# Designing a minibinder against a DUF2017 domain-containing protein

The target was a bacterial DUF2017 domain-containing protein.

Target sequence: MIPFVRRADGVHLGMSSGERGVLTSLTEQLQQVLDGDLSSDPVAARMFPDAYRDDPDASAEFRRWTESDLVAQKTTNASTVHAWLTGARDGAFTSEDEQAWLRCLTDLRLTIADRLGIVDAATEAQSYGADTGVGLRDVYDWLGYVQEHLVETLTSAR

Starting minibinder: SMSLEEFMKMAEEKVKESGSEEAKKAFEKAKKAAEENDDDDDAFFYKLQFAVILAFIRELERSR

Folding the sequences together gives this model.
Amino acid sequence: MIPFVRRADGVHLGMSSGERGVLTSLTEQLQQVLDGDLSSDPVAARMFPDAYRDDPDASAEFRRWTESDLVAQKTTNASTVHAWLTGARDGAFTSEDEQAWLRCLTDLRLTIADRLGIVDAATEAQSYGADTGVGLRDVYDWLGYVQEHLVETLTSAR
Amino acid sequence: SMSLEEFMKMAEEKVKESGSEEAKKAFEKAKKAAEENDDDDDAFFYKLQFAVILAFIRELERSR
């Protein structure tokens, strides 16, 4: 199914129940990561590269405040996306919805792909694909397709 | 390759072995959705959802 559809009143979420199920599972895992101890999670370096830069002149309090604000923003974005996936929101995307989706899809790709162990996509896909026909490469590739389609839909103003 | 039903049964076994309540919750939700589905075009996506759950269990095992 087409993931995002431009209509007369704006962009709408498409996606089948199966597609929404995949994203819901991934988004809930992202919410767990954001709610947990980020200092012990290697995925944090991927999501917060500026927050982990070494700055010996910055106070530890300032760094903690900045990270807390960014975590809150990412948590809000993930909650917005989750609401769309579960049917708590529908209709046309607002500008705030568009931003939440763009940011959350980026976080999903970085966090869930890393969490799912895509370190060597060819090796990982062979390991899973040989047994089941569906592997972690397929999840990662599909997320890329979804994000590309959203960007194209949002930038195709005609 | 595995059918959706075969994949689901394997995932159920892995979830049970894991002892993870989060994996169990995610699996039961996915199982219910897959059983209620009458759209053959979605079988691939239900397999993806089970693959996500299996990868979550693998990450839990690595962190132990």

All structures and outcomes here were computed, and none was tested by experiment.

## The core of binder helix 3

Round 1 combined F45A and I53F, which together were predicted to be very harmful. The binder's F45 had lain against the target's G18, E19, V22 and W142, whereas I53 made no lasting contact. The variant could not be placed reliably on the target. Alanine probably left the aromatic ring's space empty, though I53F may have contributed.

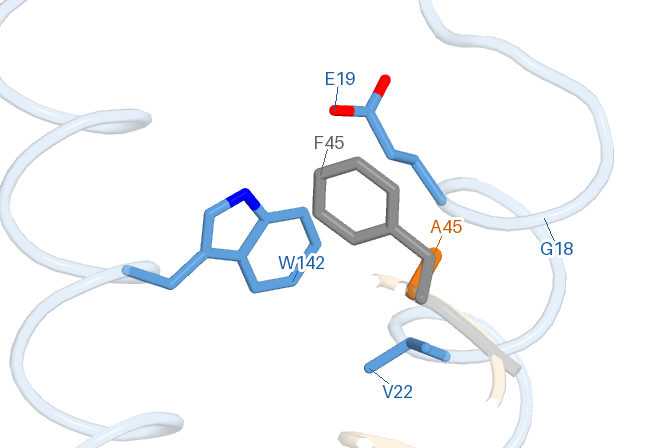
F45A is shown with the old side chain in gray, the new one in orange and the target's G18, E19, V22 and W142 in blue. Throughout, dashed lines are the polar contacts of just the one model drawn; the discussion ignores those that don't recur across predictions.

In round 2, L48V with A55V was expected to hurt badly. L48 had nestled among the target's V22, V134, D138, V139 and W142, and A55 had touched target L136. No credible complex emerged. Valine may have been too short at 48, too bulky at 55, or both.

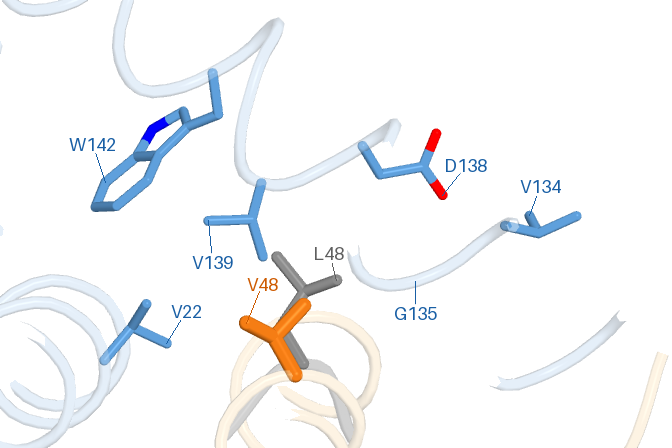
L48V is shown among target V22, V134, D138, V139 and W142.

Round 3 tried Q49K alone, and it was predicted to be severely harmful. The glutamine had rested on target G21 and V22 and hydrogen-bonded to the G21 backbone. With lysine the binding mode became uncertain, perhaps because this snug site could not accommodate a charge.

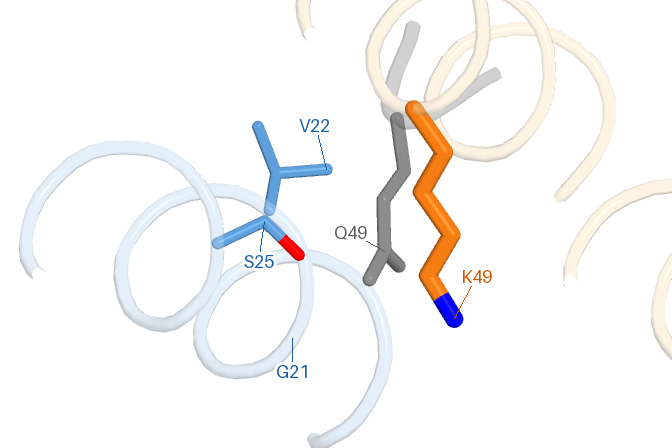
Q49K is shown beside target G21, V22 and S25.

D42E and L48I, paired in round 4, were expected to hurt greatly. D42 had hydrogen-bonded to target S16 and the G18 backbone, and L48 had occupied the largely hydrophobic site by target W142. The variant found no dependable position, and either substitution could have been responsible. The starting sequence remained the working design.

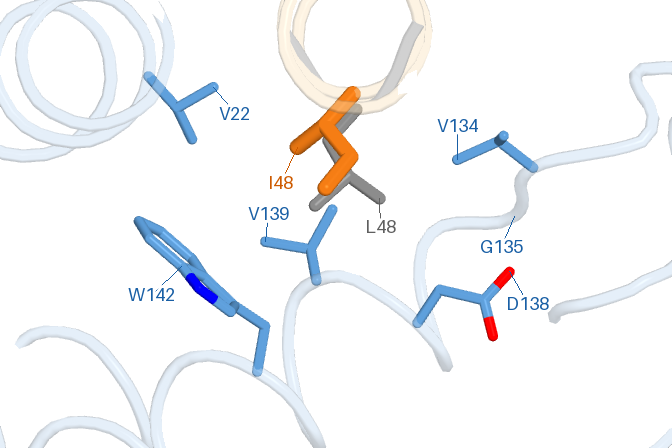
L48I is shown among target V22, V134, D138, V139 and W142.

## The ends and flanks of helix 3

Round 5 paired D42E with S63N, a combination predicted to be helpful, and both entered the working design. E42 kept the aspartate's hydrogen bonds, and position 63 made no consistent contact with either side chain. Elsewhere, binder M2 gained a backbone hydrogen bond to target T132, while binder E59 left target R115. These contacts did not clearly explain the gain, but the tolerance of E42 pointed to L48I as the problem in round 4.

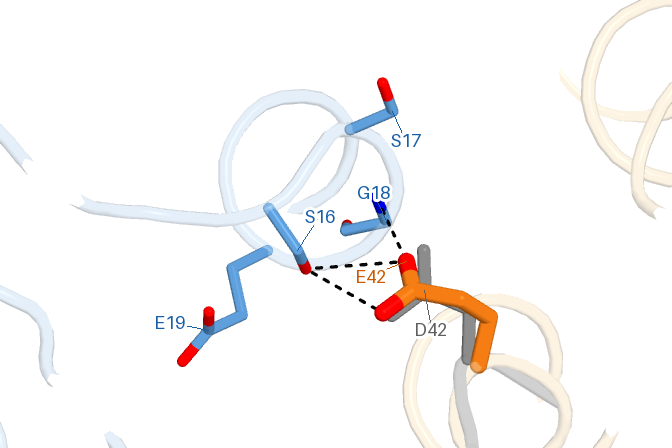
D42E is shown beside target S16, S17, G18 and E19.

Q49M, in round 6, was expected to hurt and was dropped. Methionine still covered target G21 and V22 but lost the hydrogen bond to the G21 backbone, and a new contact between binder F44 and target D138 did not compensate. Together with Q49K, this suggested a preference for a neutral hydrogen-bonding side chain.

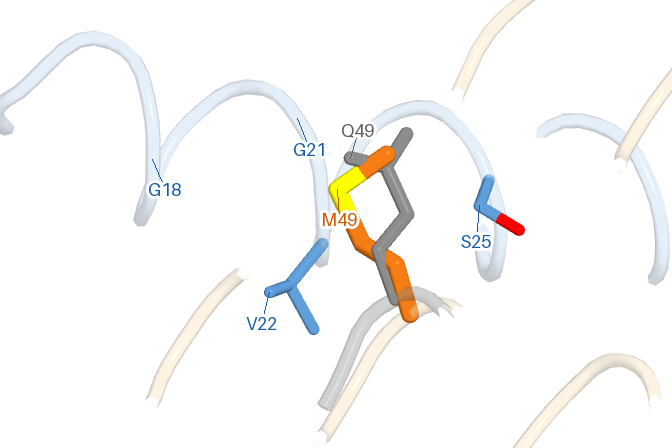
Q49M is shown beside target G18, G21, V22 and S25.

Round 7 introduced E59M, which was expected to help and was kept. The glutamate had sat near target D114, negative charge against negative charge, whereas methionine leaned on target R115. Binder R62 now formed salt bridges with target D41 and D114 and touched P42, although binder M2 lost its backbone hydrogen bond. Removing the repulsion plausibly let this end of the helix settle.

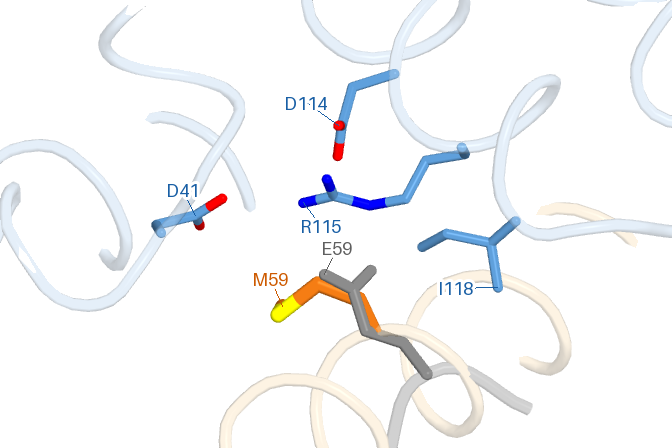
E59M is shown among target D41, D114, R115 and I118.

In round 8, K14E and A55G were predicted to be helpful together, and both were carried forward. Position 14, in helix 1, stayed out of steady contact. A55 had pressed on target L136, while glycine only grazed L136 and R115. Binder F56 reached target R115, binder M10 met target T132, and M2 recovered its bond to T132, though binder V52 lost a backbone hydrogen bond to target Q29. Glycine usually destabilizes a helix but may have allowed a closer approach here; its effect was not separated from that of K14E.

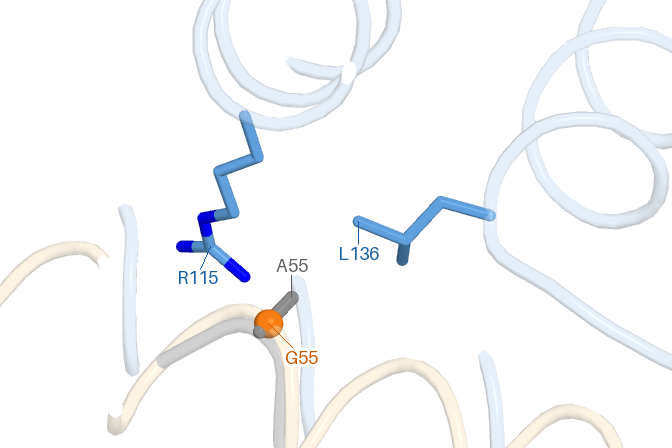
A55G is shown beside target R115 and L136.

## The target-facing side of helix 3

F45R, the only substitution in round 9, was predicted to be very harmful. With arginine replacing the ring that had covered target G18, E19, V22 and W142, no trustworthy complex remained. Even with acidic E19 nearby, the site seemed to need a broad nonpolar surface.

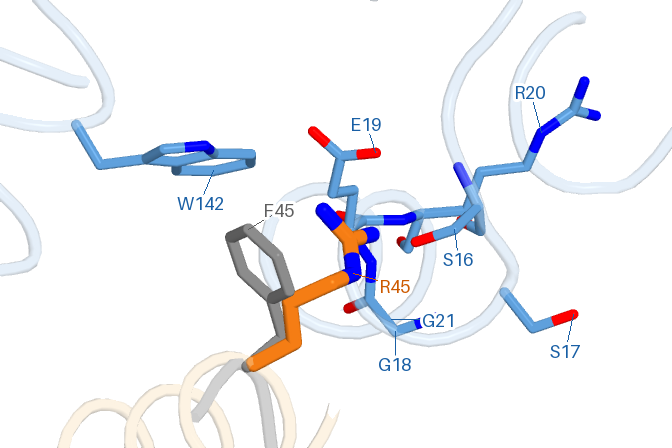
F45R, laid onto the earlier design's pose, is shown near target G18, E19 and W142.

Round 10 made E42Y and F56A, and the pair was expected to hurt severely. E42 had hydrogen-bonded to target S16 and G18, and F56 had spanned target Q29 and R115. The binder's placement became unreliable, possibly from crowding at 42, a cavity at 56, or both.

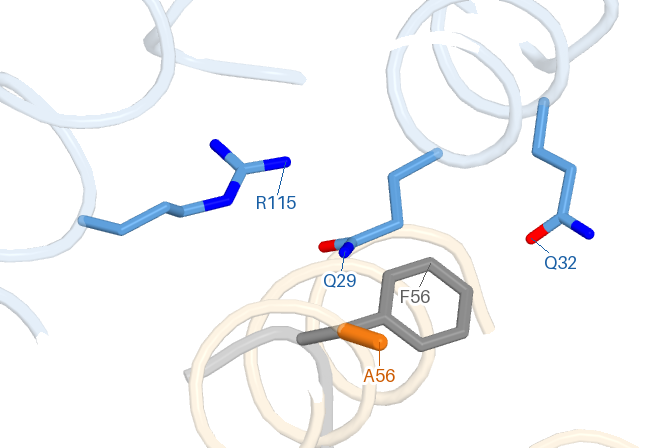
F56A is shown beside target Q29, Q32 and R115.

For E22A with L48I, in round 11, the prediction was large harm. The binder's E22, in helix 2, had touched target Q32, and L48 had filled the site by target V139 and W142. No convincing complex formed. Every variant with valine or isoleucine at 48 had now fared this way, suggesting that branching next to the backbone fitted poorly, although neither was tried alone.

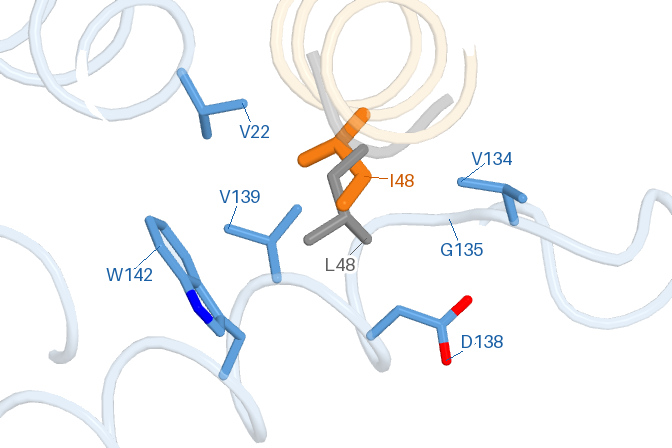
L48I is shown among target V22, V134, D138, V139 and W142.

Round 12 tested M59K, which was expected to hurt badly. Methionine, by then resting on target V33, gave way to a lysine that formed a salt bridge with target D41. However, binder M2 lost its backbone bond to target T132, M10 left that threonine, and binder E22 left target Q32. Since methionine outdid both glutamate and lysine, the position appeared to prefer nonpolar packing to either charge.

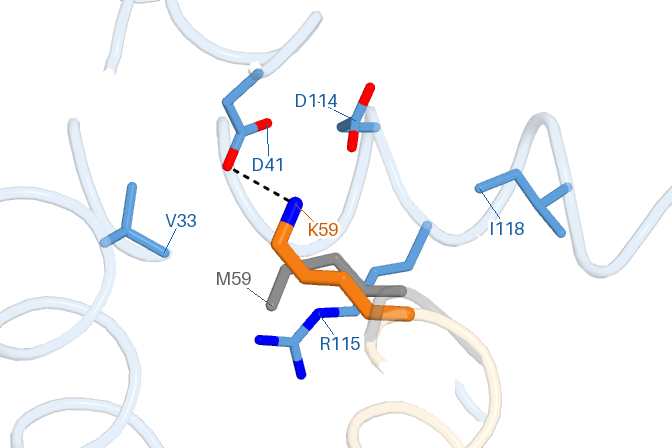
M59K is shown among target V33, D41, D114, R115 and I118.

In round 13, K47V plus N63T was predicted to be strongly harmful. K47 had lain along target V134, and N63 had by now acquired a hydrogen bond to target D41. The variant had no well-defined binding mode. Both new residues are short and less comfortable in helices, but neither could be singled out.

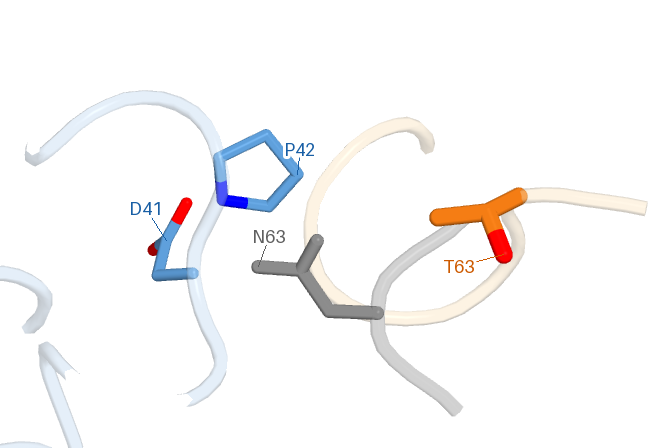
N63T, laid onto the earlier design's pose, is shown near target D41 and P42.

## Helix 2 and its neighbours

Round 14 brought E22L and A26N, which were expected to help, and both joined the working design. Binder E22 had touched only target Q32, whereas leucine spread across E28, Q29 and Q32. Binder A26 had merely brushed target S25, whereas asparagine sat against it and hydrogen-bonded to E28 and Q29. Binder K25 also gained a salt bridge to target E28. Removing an acid near E28 and adding a complementary amide could each have contributed.

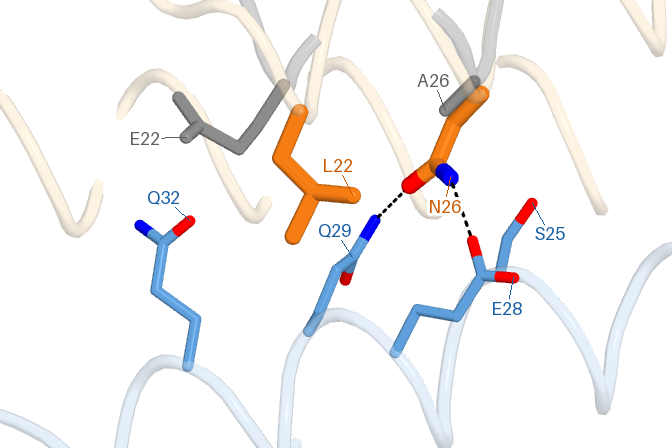
E22L and A26N are shown against target S25, E28, Q29 and Q32.

Q49L and V52A, in round 15, were predicted to be harmful. Leucine contacted target G21, V22 and S25 but could not make the hydrogen bond that Q49 now donated or accepted at S25. Alanine at 52 kept target L26 but lost V139. Binder L48 gained target V22 and M59 gained target R115, yet helix 2 loosened, with L22 leaving target E28 and Q29 and K25 losing its salt bridge. The result echoed Q49M, though the smaller residue at 52 may have shared the blame.

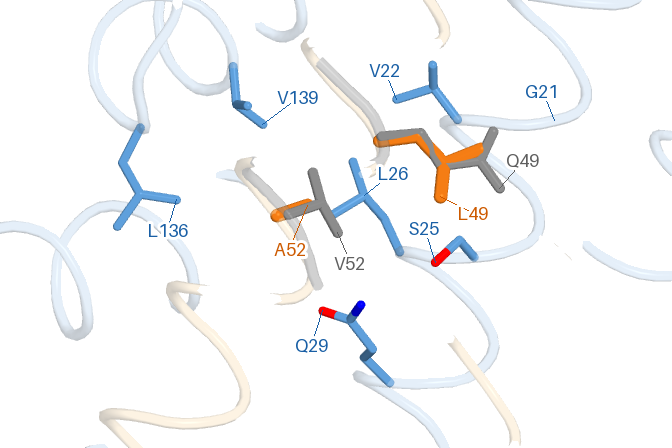
V52A and Q49L are shown near target G21, V22, S25, L26 and V139.

Round 16 combined F7E and F45D, which were expected to hurt greatly. F7, in helix 1, had touched target T132, and F45 had covered the patch by target W142. The complex could no longer be modelled with confidence. Aspartate both removed the ring and put an acid near target E19, probably enough in itself given F45R, but F7E was not tested separately.

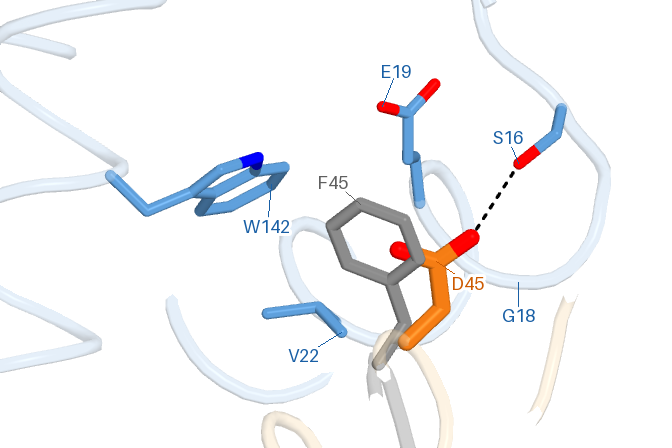
F45D is shown near target G18, E19, V22 and W142.

E42T, in round 17, was predicted to be harmless, but offered no gain and was not adopted. Threonine lost the hydrogen bonds to target S16 and G18, and binder M2 lost its backbone bond to target T132. Those bonds therefore seemed dispensable, which hinted that round 10 had suffered from tyrosine's bulk or from F56A.

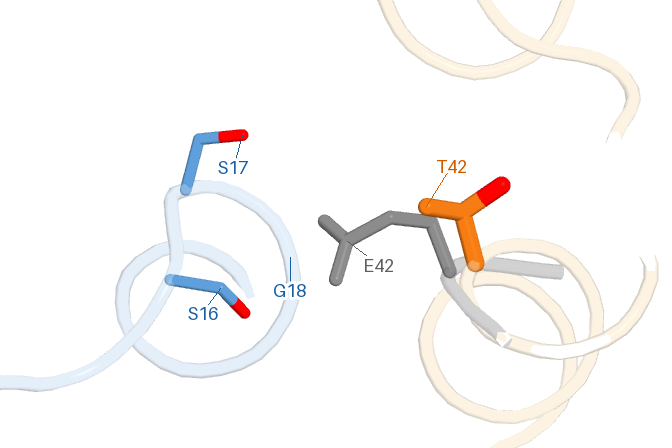
E42T is shown beside target S16, S17 and G18.

Round 18 tried L22I, which was expected to hurt and was discarded. Leucine had reached target E28, Q29 and Q32, but isoleucine kept only Q32. The salt bridge from binder K25 to target E28 and the hydrogen bond from binder N63 to target D41 also disappeared, while binder L54 gained target Y128. Leucine's shape apparently mattered beyond its hydrophobicity.

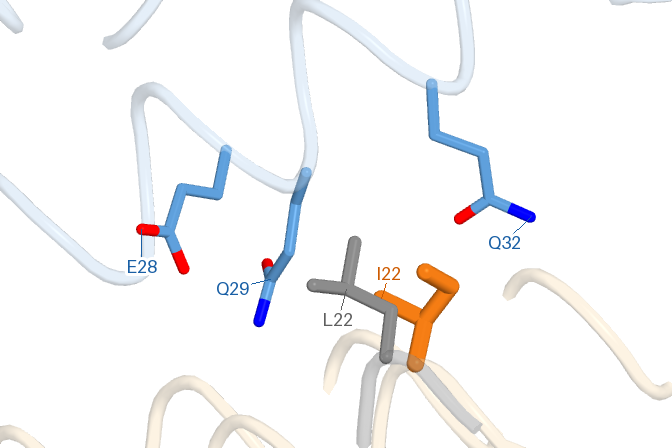
L22I is shown against target E28, Q29 and Q32.

## The complete interface

The best design was that of round 14, carrying K14E, E22L, A26N, D42E, A55G, E59M and S63N. It was predicted to be far better than the start, with a confidently modelled interface.

Final sequence: SMSLEEFMKMAEEEVKESGSELAKKNFEKAKKAAEENDDDDEAFFYKLQFAVILGFIRMLERNR

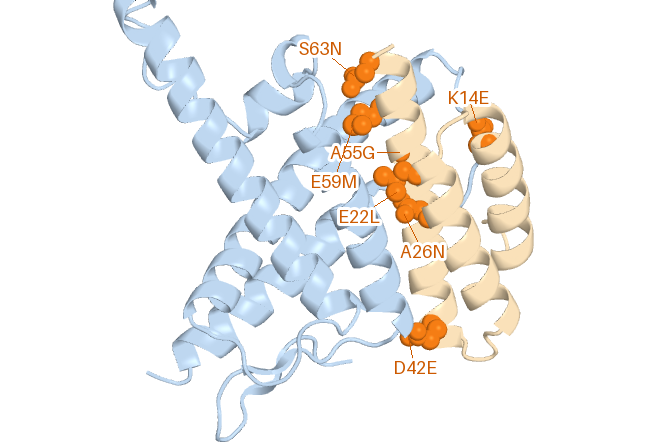
The whole final complex is shown with the target in pale blue, the binder in pale orange and side chains that differ from the start as orange spheres.

The predictions favored a hydrophobic core on binder helix 3: phenylalanine at 45 over target G18, V22 and W142, and leucine at 48 against target V134, V139 and W142. Beside these, position 49 did best with glutamine's neutral amide. Binder V52 and F56 extended the packing and G55 left room near target L136, though these positions were only changed in pairs.

At the edges, the models favored methionine at 59 near target V33 and I118, with binder R62 pairing with target D41 and D114. On helix 2 they favored leucine at 22, accompanied by N26 and K25, facing target E28 and Q29. Position 42 accepted aspartate, glutamate or threonine. The predictions argued against charges at 45, 49 and 59, purely nonpolar side chains at 49, isoleucine at 22, and probably valine or isoleucine at 48.